Scientist: The target is a VOC family protein from Xanthomonas: MARPRSDGMRSVADGTRTGAAAPLRYASPMDCPVSLAPTQRMTFTTLTPMLRCADLTTALAFYTETLAFRLDGGAVAAGWVSLRHGPLALMLATRLSEDDATVSDVACSLYFRTDEVDAWWQRLHPHGRIVYPLQDFDYGMREFAIHDADGHLLQFGQTLCR

The starting design is a 92-residue minibinder: GKSMKQQMDDLVAQFEQAYNDFMAAEKAAGGDAAKISEGDKSRLRRQFRAARARLEAVDAALQTSTDEDAPNYKQGVKIIRALIKKYLKELQ

Predicted starting complex, target first:
């Protein structure tokens, strides 16, 4: 019943840490926080992707009008915009002149988790650039993927009920 | 004092004004920034330098800010600074 329907995007699942795929029970709240010595632990606090865009006007329209992000700062003329969607934050920035092209040529990959993947598929698939269509994967996700106009990979996934 | 969001919005607005004035002058010069008159170039350089001064004040405020968006605003400042450098170079 497993179906390797989509090839290129399956490489994401290959963290090669097969032991990490074991269903671990999370620590219960009664087990206390992981550490009381914070100087010995390094953590991250937030992550905000910044996507470089060849045409910031077109990119802003897609992320606000189609992906329902809200403009929260910046402007197209300023070459930078800050976007929000619920708890998510995302920035878009113009590609600078070819003298700075080394940063601008790197496309990135974003994975969006949702409880509404079928509705997102219906909204997004007419825009084209489909990498793989909506389908169920044997690792327990219902998922599809597209590229945006700048070649960034956008994946959308929902956990299957077991 | 103004919030960090308001300081960023003010910076963005000031840069937008300089940008729009540059685009208008370039258009009037047939799409060639080299053909903008020296009087207009001098005025536009003053506008971008003023935006740079505001940018540096905003950047200084970001260094001590506790606003949760301050790191994202720092990225915006980086982009705007690069654009100011670009346009000042085009106005030489």
């Amino acid at each position: 019943m497993a179906r390797p329907r989509s090839d290129g995007m399956r490489s994401v699942a290959d963290g090669t840490r097969t032991g990490a795929a074991a269903p671990l029970r999370y620590a219960s709240p009664m087990d206390c926080p992981v550490s009381l010595a914070p100087t010995q632990r390094m953590t991250f606090t937030t992550l905000t992707p910044m996507l470089r865009c060849a045409d910031l006007t077109t990119a802003l329209a897609f992320y606000t009008e189609t992906l329902a992000f809200r403009l929260d700062g910046g402007a197209v003329a300023a070459g930078w915009v800050s976007l929000r969607h619920g708890p998510l934050a995302l920035m878009l920035a113009t590609r600078l002149s070819e003298d700075d092209a080394t940063v601008s040529d790197v496309a990135c990959s974003l994975y969006f988790r949702t409880d509404e993947v079928d509705a997102w598929w219906q909204r997004l698939h007419p825009h084209g650039r489909i990498v793989y269509p909506l389908q169920d994967f044997d690792y327990g996700m219902r998922e599809f993927a597209i590229h945006d106009a700048d070649g960034h990979l956008l994946q959308f996934g929902q956990t299957l009920c077991r | 004092g103004k919030s960090m969001k308001q300081q960023m919005d003010d910076l963005v607005a000031q840069f937008e004004q300089a940008y729009n004035d540059f685009m208008a002058a370039e258009k009037a010069a047939g799409g060639d920034a080299a053909k903008i008159s020296e009087g207009d170039k001098s005025r536009l350089r003053r506008q971008f330098r003023a935006a740079r001064a505001r940018l540096e004040a905003v950047d200084a405020a970001l260094q001590t800010s506790t606003d949760e968006d301050a790191p994202n605003y720092k990225q915006g400042v980086k982009i705007i600074r690069a654009l100011i450098k670009k346009y000042l170079k085009e106005l030489q």

Where do they meet?

Colleague: Binder helix 1 lies along target G74, A75, A77, A78 and W80. Helix 3 crosses a largely nonpolar strand surface that includes target W80, M91 and A93, with a salt bridge from binder D69 to target R84. All structures and outcomes here are computed, not measured.

Scientist: True or false: L83->R in helix 3 would boost the binder's affinity.

Colleague: False; predicted affinity goes down. Leucine rests against target A78. Arginine keeps that contact, reaches target G79 and hydrogen-bonds to the backbone of target A77, but binder I79 and A82 lose contacts with target G79, A93 and L96. Those losses may outweigh the gains, including new contacts with target M50.

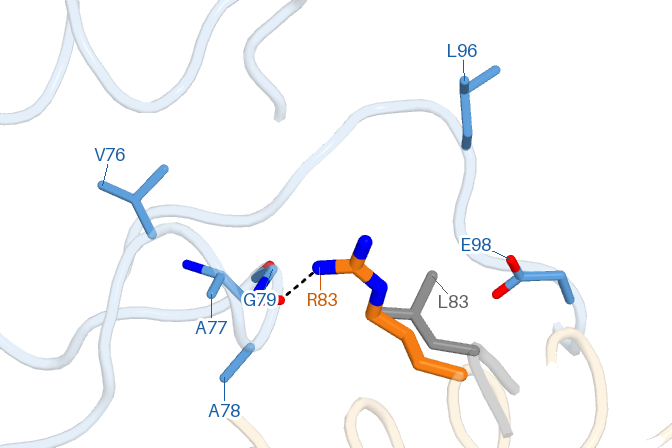
L83->R near target A77, A78 and G79, with the old side chain gray, the new one orange and target residues blue. Here and below, any dashes link polar atoms that lie close in one sampled model; a bond that most other predictions lack is treated as absent in the text.

Scientist: True or false: Q75->E, also in helix 3, would outperform the parent sequence, our best so far.

Colleague: True, it is predicted to outperform it. Glutamine touches target M91, while glutamate touches both M91 and M50. The negative charge may also suit nearby target R52, although no salt bridge appears. E75 joins the parent sequence.

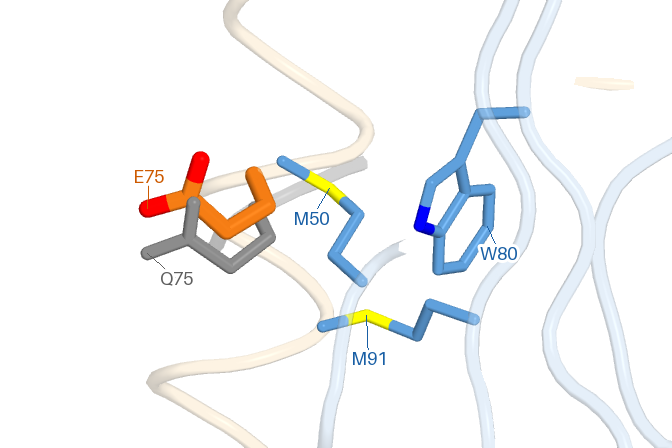
Q75->E beside target M50, W80 and M91.

Scientist: What do A82->K and L83->S do to binding?

Colleague: They weaken predicted binding. Lysine retains alanine's contact with target L96, but serine only grazes target A78, where leucine sits snugly. Binder I79 also gives up target A93 and L96 while gaining M50. Lost nonpolar contact is a plausible cause, though neither mutation is isolated.

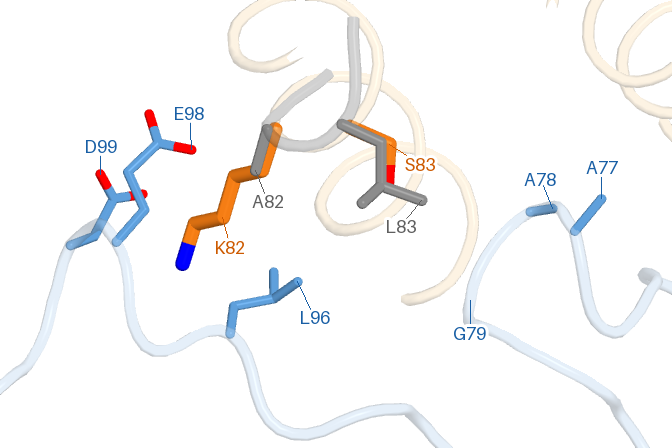
A82->K and L83->S near target A78, G79 and L96.

Scientist: True or false: I79->E in helix 3 would raise affinity.

Colleague: False; modelled affinity falls sharply. Isoleucine covers target G79, W80, A93 and L96. Of these, glutamate keeps only W80, adding a salt bridge to target R52 and a hydrogen bond to target S97. Those apparently cannot repay the cost of putting a charge on a greasy patch.

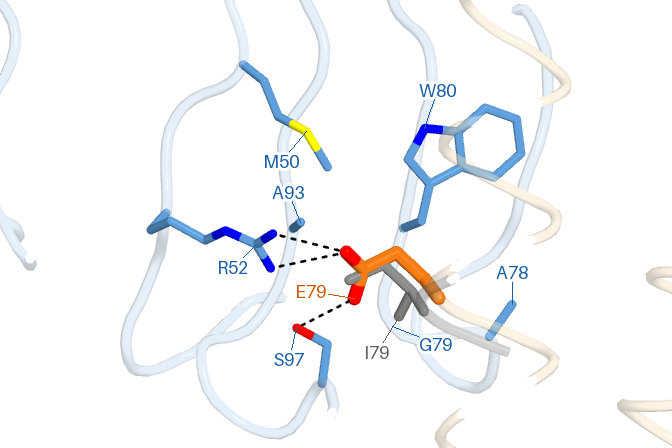
I79->E among target R52, W80, A93 and S97.

Scientist: True or false: Y19->H in helix 1 with N72->I in helix 3 would beat the parent sequence.

Colleague: True, the pair is predicted to bind better. The partners stay the same: target A77 for binder position 19, and target T48 and M91 for position 72. Isoleucine may suit the methionine better than polar asparagine does, but this round cannot apportion credit. Both mutations carry forward.

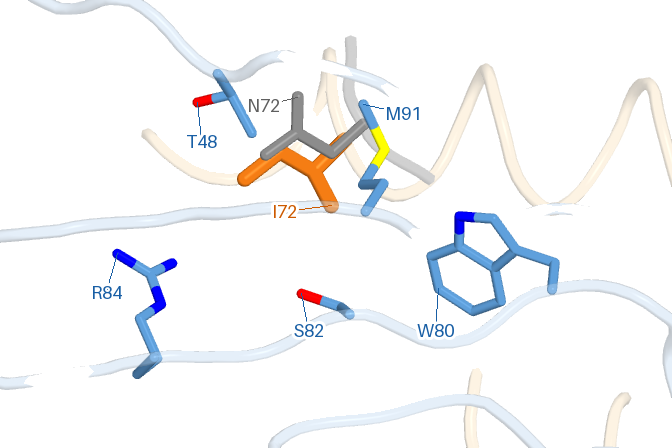
N72->I beside target T48 and M91.

Scientist: What do H19->Y and F22->Y, both in helix 1, do to binding?

Colleague: Nothing notable; predicted binding holds steady. The restored tyrosine meets target A77 as histidine does, and binder position 22 has no lasting contact either way. That hints that I72 matters more in the previous gain. The parent sequence stays.

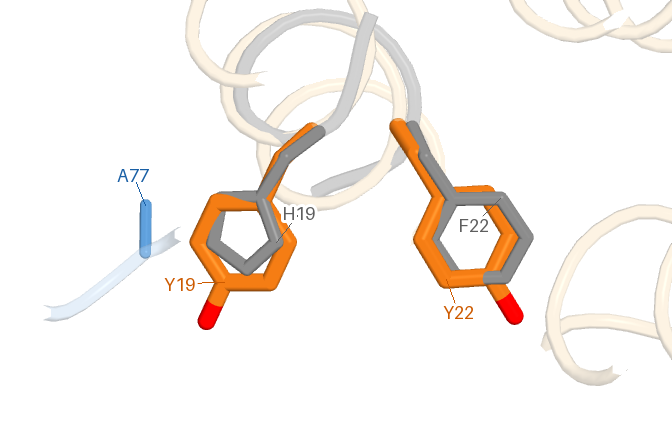
H19->Y and F22->Y with target A77.

Scientist: True or false: F15->V and E16->K in helix 1 would boost affinity.

Colleague: False; computed affinity stays level. The smaller valine keeps target A78 but loses A77, while binder position 16 moves from target A75 to A77. This stretch seems to tolerate a trade of contacts, even with a charge reversal. Neither mutation is kept.

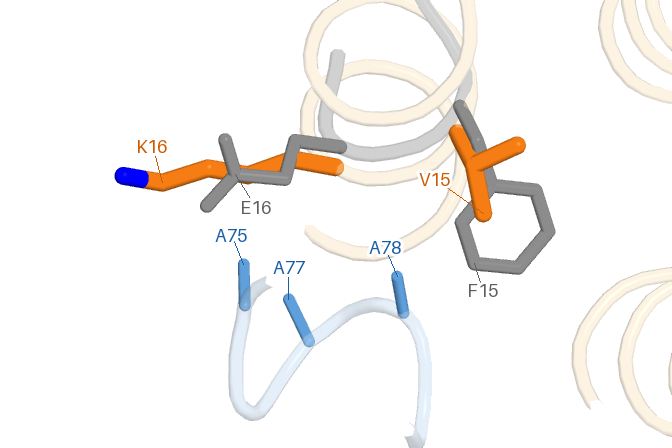
F15->V and E16->K along target A75, A77 and A78.

Scientist: True or false: I72->M with E75->Y would outperform the parent sequence.

Colleague: False, it is expected to underperform badly. Methionine retains isoleucine's partners, target T48 and M91. Tyrosine leaves target M91 for M50 and W80 and hydrogen-bonds to target R52. Its bulk or the lost negative charge could be costly, though the flexible methionine may share the blame.

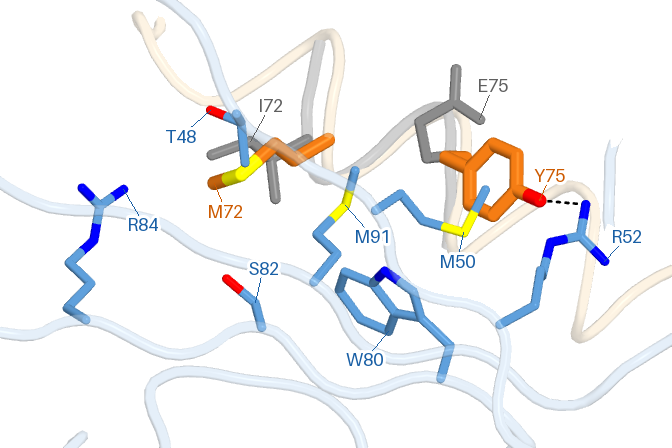
I72->M and E75->Y near target T48, M50, R52, W80 and M91.

Scientist: What do E16->M and L83->V do to binding?

Colleague: Very little, by prediction. Methionine keeps target A75 and adds A77. Valine merely brushes target A77, A78 and G79 in place of leucine's firmer contact with A78. Either a smaller nonpolar residue suffices or the mutations offset each other. The parent sequence stands.

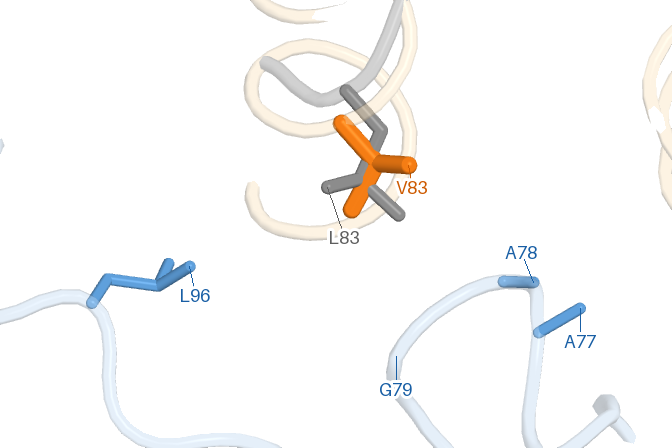
L83->V near target A77, A78 and G79.

Scientist: True or false: G76->E and I79->Y in helix 3 would increase affinity.

Colleague: False; predicted affinity drops steeply. In the parent sequence, G76 skims target W80 and I79 fills the adjacent patch. The variant cannot be placed reliably, so its contacts are unknown. Crowding from the larger side chains is only a guess.

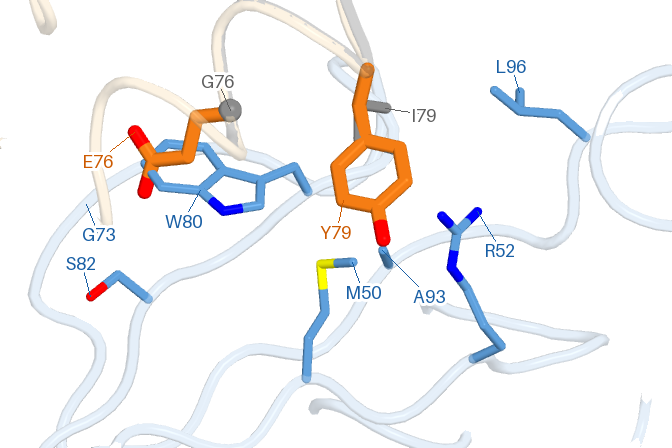
I79->Y and G76->E laid onto the earlier design's pose, near target W80, A93 and L96.

Scientist: True or false: E16->V with I79->V would bind better than the parent sequence.

Colleague: False, the two are predicted to tie. Binder position 16 switches from target A75 to A77. Binder V79 holds target G79 and W80 but no longer reaches A93 or L96, which suggests that losing those contacts is tolerable with an uncharged residue. Neither mutation carries forward.

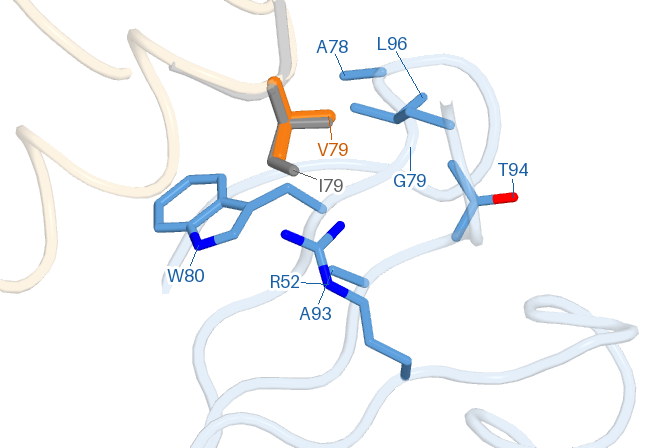
I79->V beside target G79, W80, A93 and L96.

Scientist: What do I72->V and L83->W do to binding?

Colleague: They greatly weaken modelled binding. Valine still meets target T48 and M91. Tryptophan replaces leucine's packing against target A78 with a hydrogen bond to its backbone, while binder F15 loses target A77 and binder I79 loses target A93. The large ring may disturb the fit, but its effect is not separated from valine's.

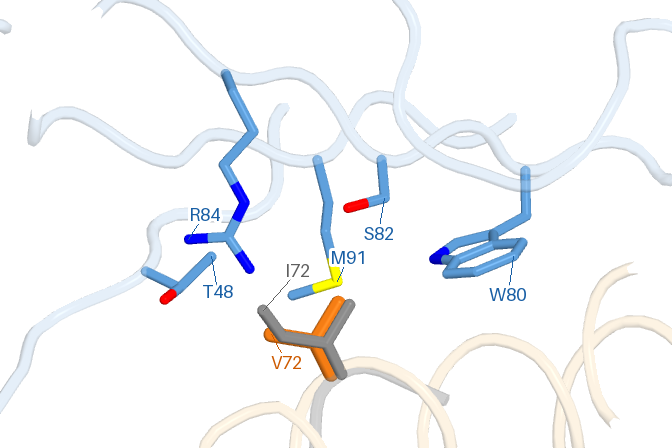
I72->V beside target T48 and M91.

Scientist: True or false: E75->R and I80->V in helix 3 would boost affinity.

Colleague: False; expected affinity goes down. Arginine keeps target M91 and adds M50, but brings a positive charge close to target R52. Valine nearly loses isoleucine's contact with target A78. Repulsion, looser packing or both could explain it.

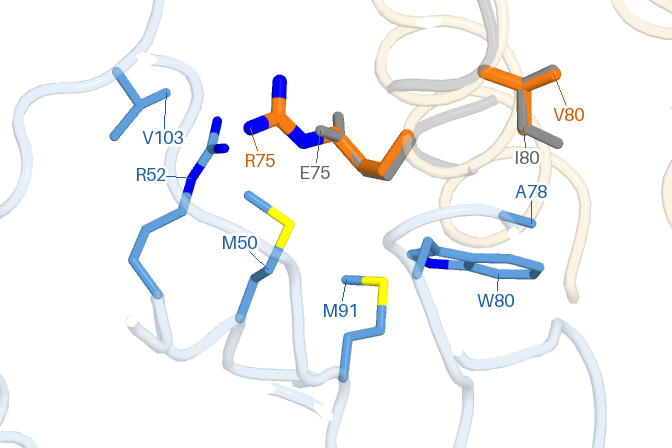
E75->R and I80->V near target M50, R52, A78 and M91.

Scientist: True or false: Y73->D in helix 3 would outperform the parent sequence.

Colleague: False, it is predicted to fall far behind. Tyrosine makes only light contact with target W80 in the parent sequence, and the variant has no dependable bound arrangement. So slight a contact does not explain the loss; perhaps the ring supports the binder's own fold.

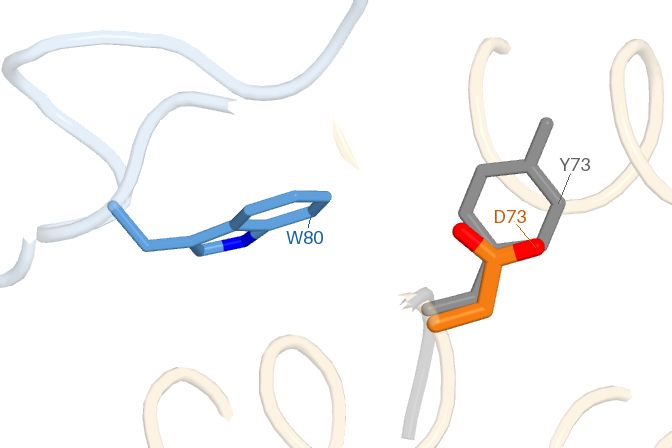
Y73->D beside target W80.

Scientist: What do E38->A in helix 2 and I79->H do to binding?

Colleague: They strengthen predicted binding. Binder position 38 has no persistent target contact before or after. Histidine lets go of target G79 but keeps W80, A93 and L96, and binder E75 picks up target M50. A compact, probably neutral ring may suit this patch, though an indirect contribution from A38 is possible. Both enter the parent sequence.

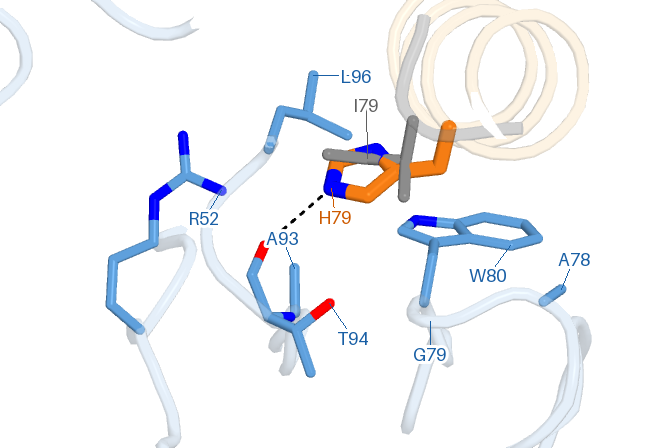
I79->H among target W80, A93 and L96.

Scientist: True or false: S42->E in helix 2 and T66->D in a loop would raise affinity.

Colleague: False; predicted affinity stays level. Neither position engages the target steadily in either form, so the added charges probably have little to act on. Neither is kept.

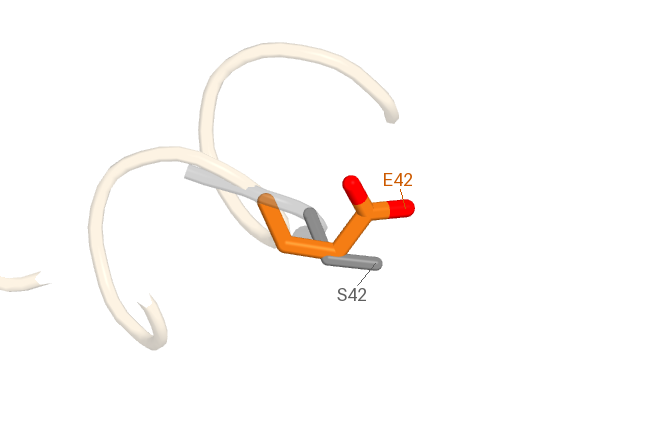
S42->E, with no target residue close enough to draw.

Scientist: True or false: S65->T in that loop would beat the parent sequence.

Colleague: False, the prediction is a tie. Serine and threonine both lack a stable target contact, so the extra methyl group seems immaterial. S65 stays.

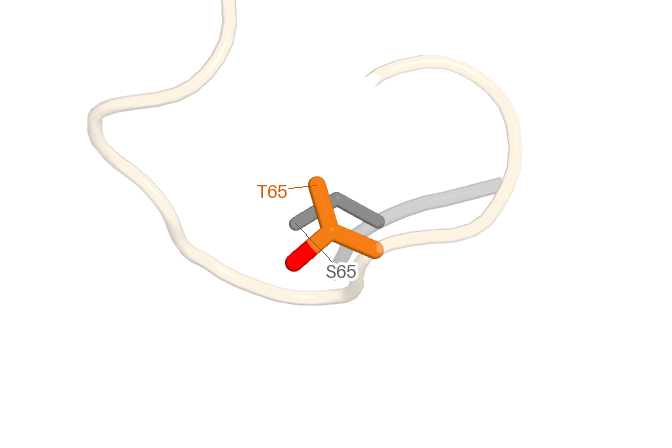
S65->T, with no target residue near enough to show.

Scientist: Which design comes out best overall?

Colleague: The one carrying Y19->H, E38->A, N72->I, Q75->E and I79->H. It has a confidently modelled interface and is predicted to bind far better than the start. Its sequence is: GKSMKQQMDDLVAQFEQAHNDFMAAEKAAGGDAAKISAGDKSRLRRQFRAARARLEAVDAALQTSTDEDAPIYKEGVKHIRALIKKYLKELQ

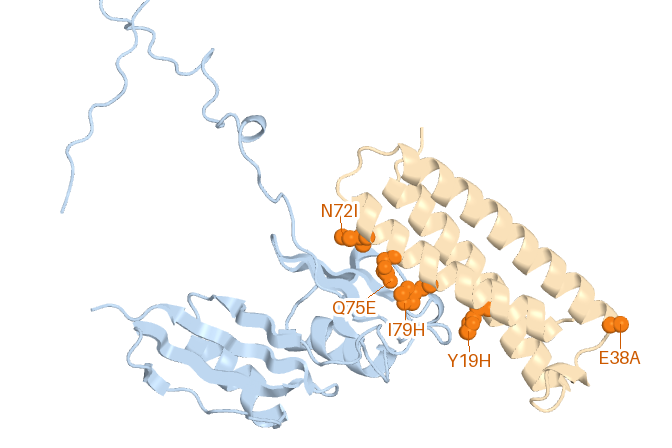
The final complex, with the target pale blue, the binder pale orange and side chains that differ from the start as orange spheres.

Scientist: So what does this target want from a binder?

Colleague: The predictions favor a helix 3 that fits the target's nonpolar surface with moderately sized side chains. That means isoleucine at binder position 72 against target T48 and M91, glutamate at 75 against target M50 and M91, and a compact, uncharged residue at 79 over target W80, A93 and L96, with histidine in the best design. Aliphatic residues at binder positions 80 and 83 cover target A78. Binder Y73 is worth keeping, and the best design also retains G76 and the salt bridge from D69 to target R84.

Helix 1 adds contact through binder M8 on target W80, while its positions 15, 16 and 19 appear forgiving. The predictions disfavor negative charge at binder positions 73 and 79 and arginine at 83. Less certainly, because the mutations come in pairs, they disfavor arginine or tyrosine at 75, serine or tryptophan at 83, and enlarging 76 and 79 together. Here they favor preserving nonpolar packing over trading it for a new hydrogen bond or salt bridge.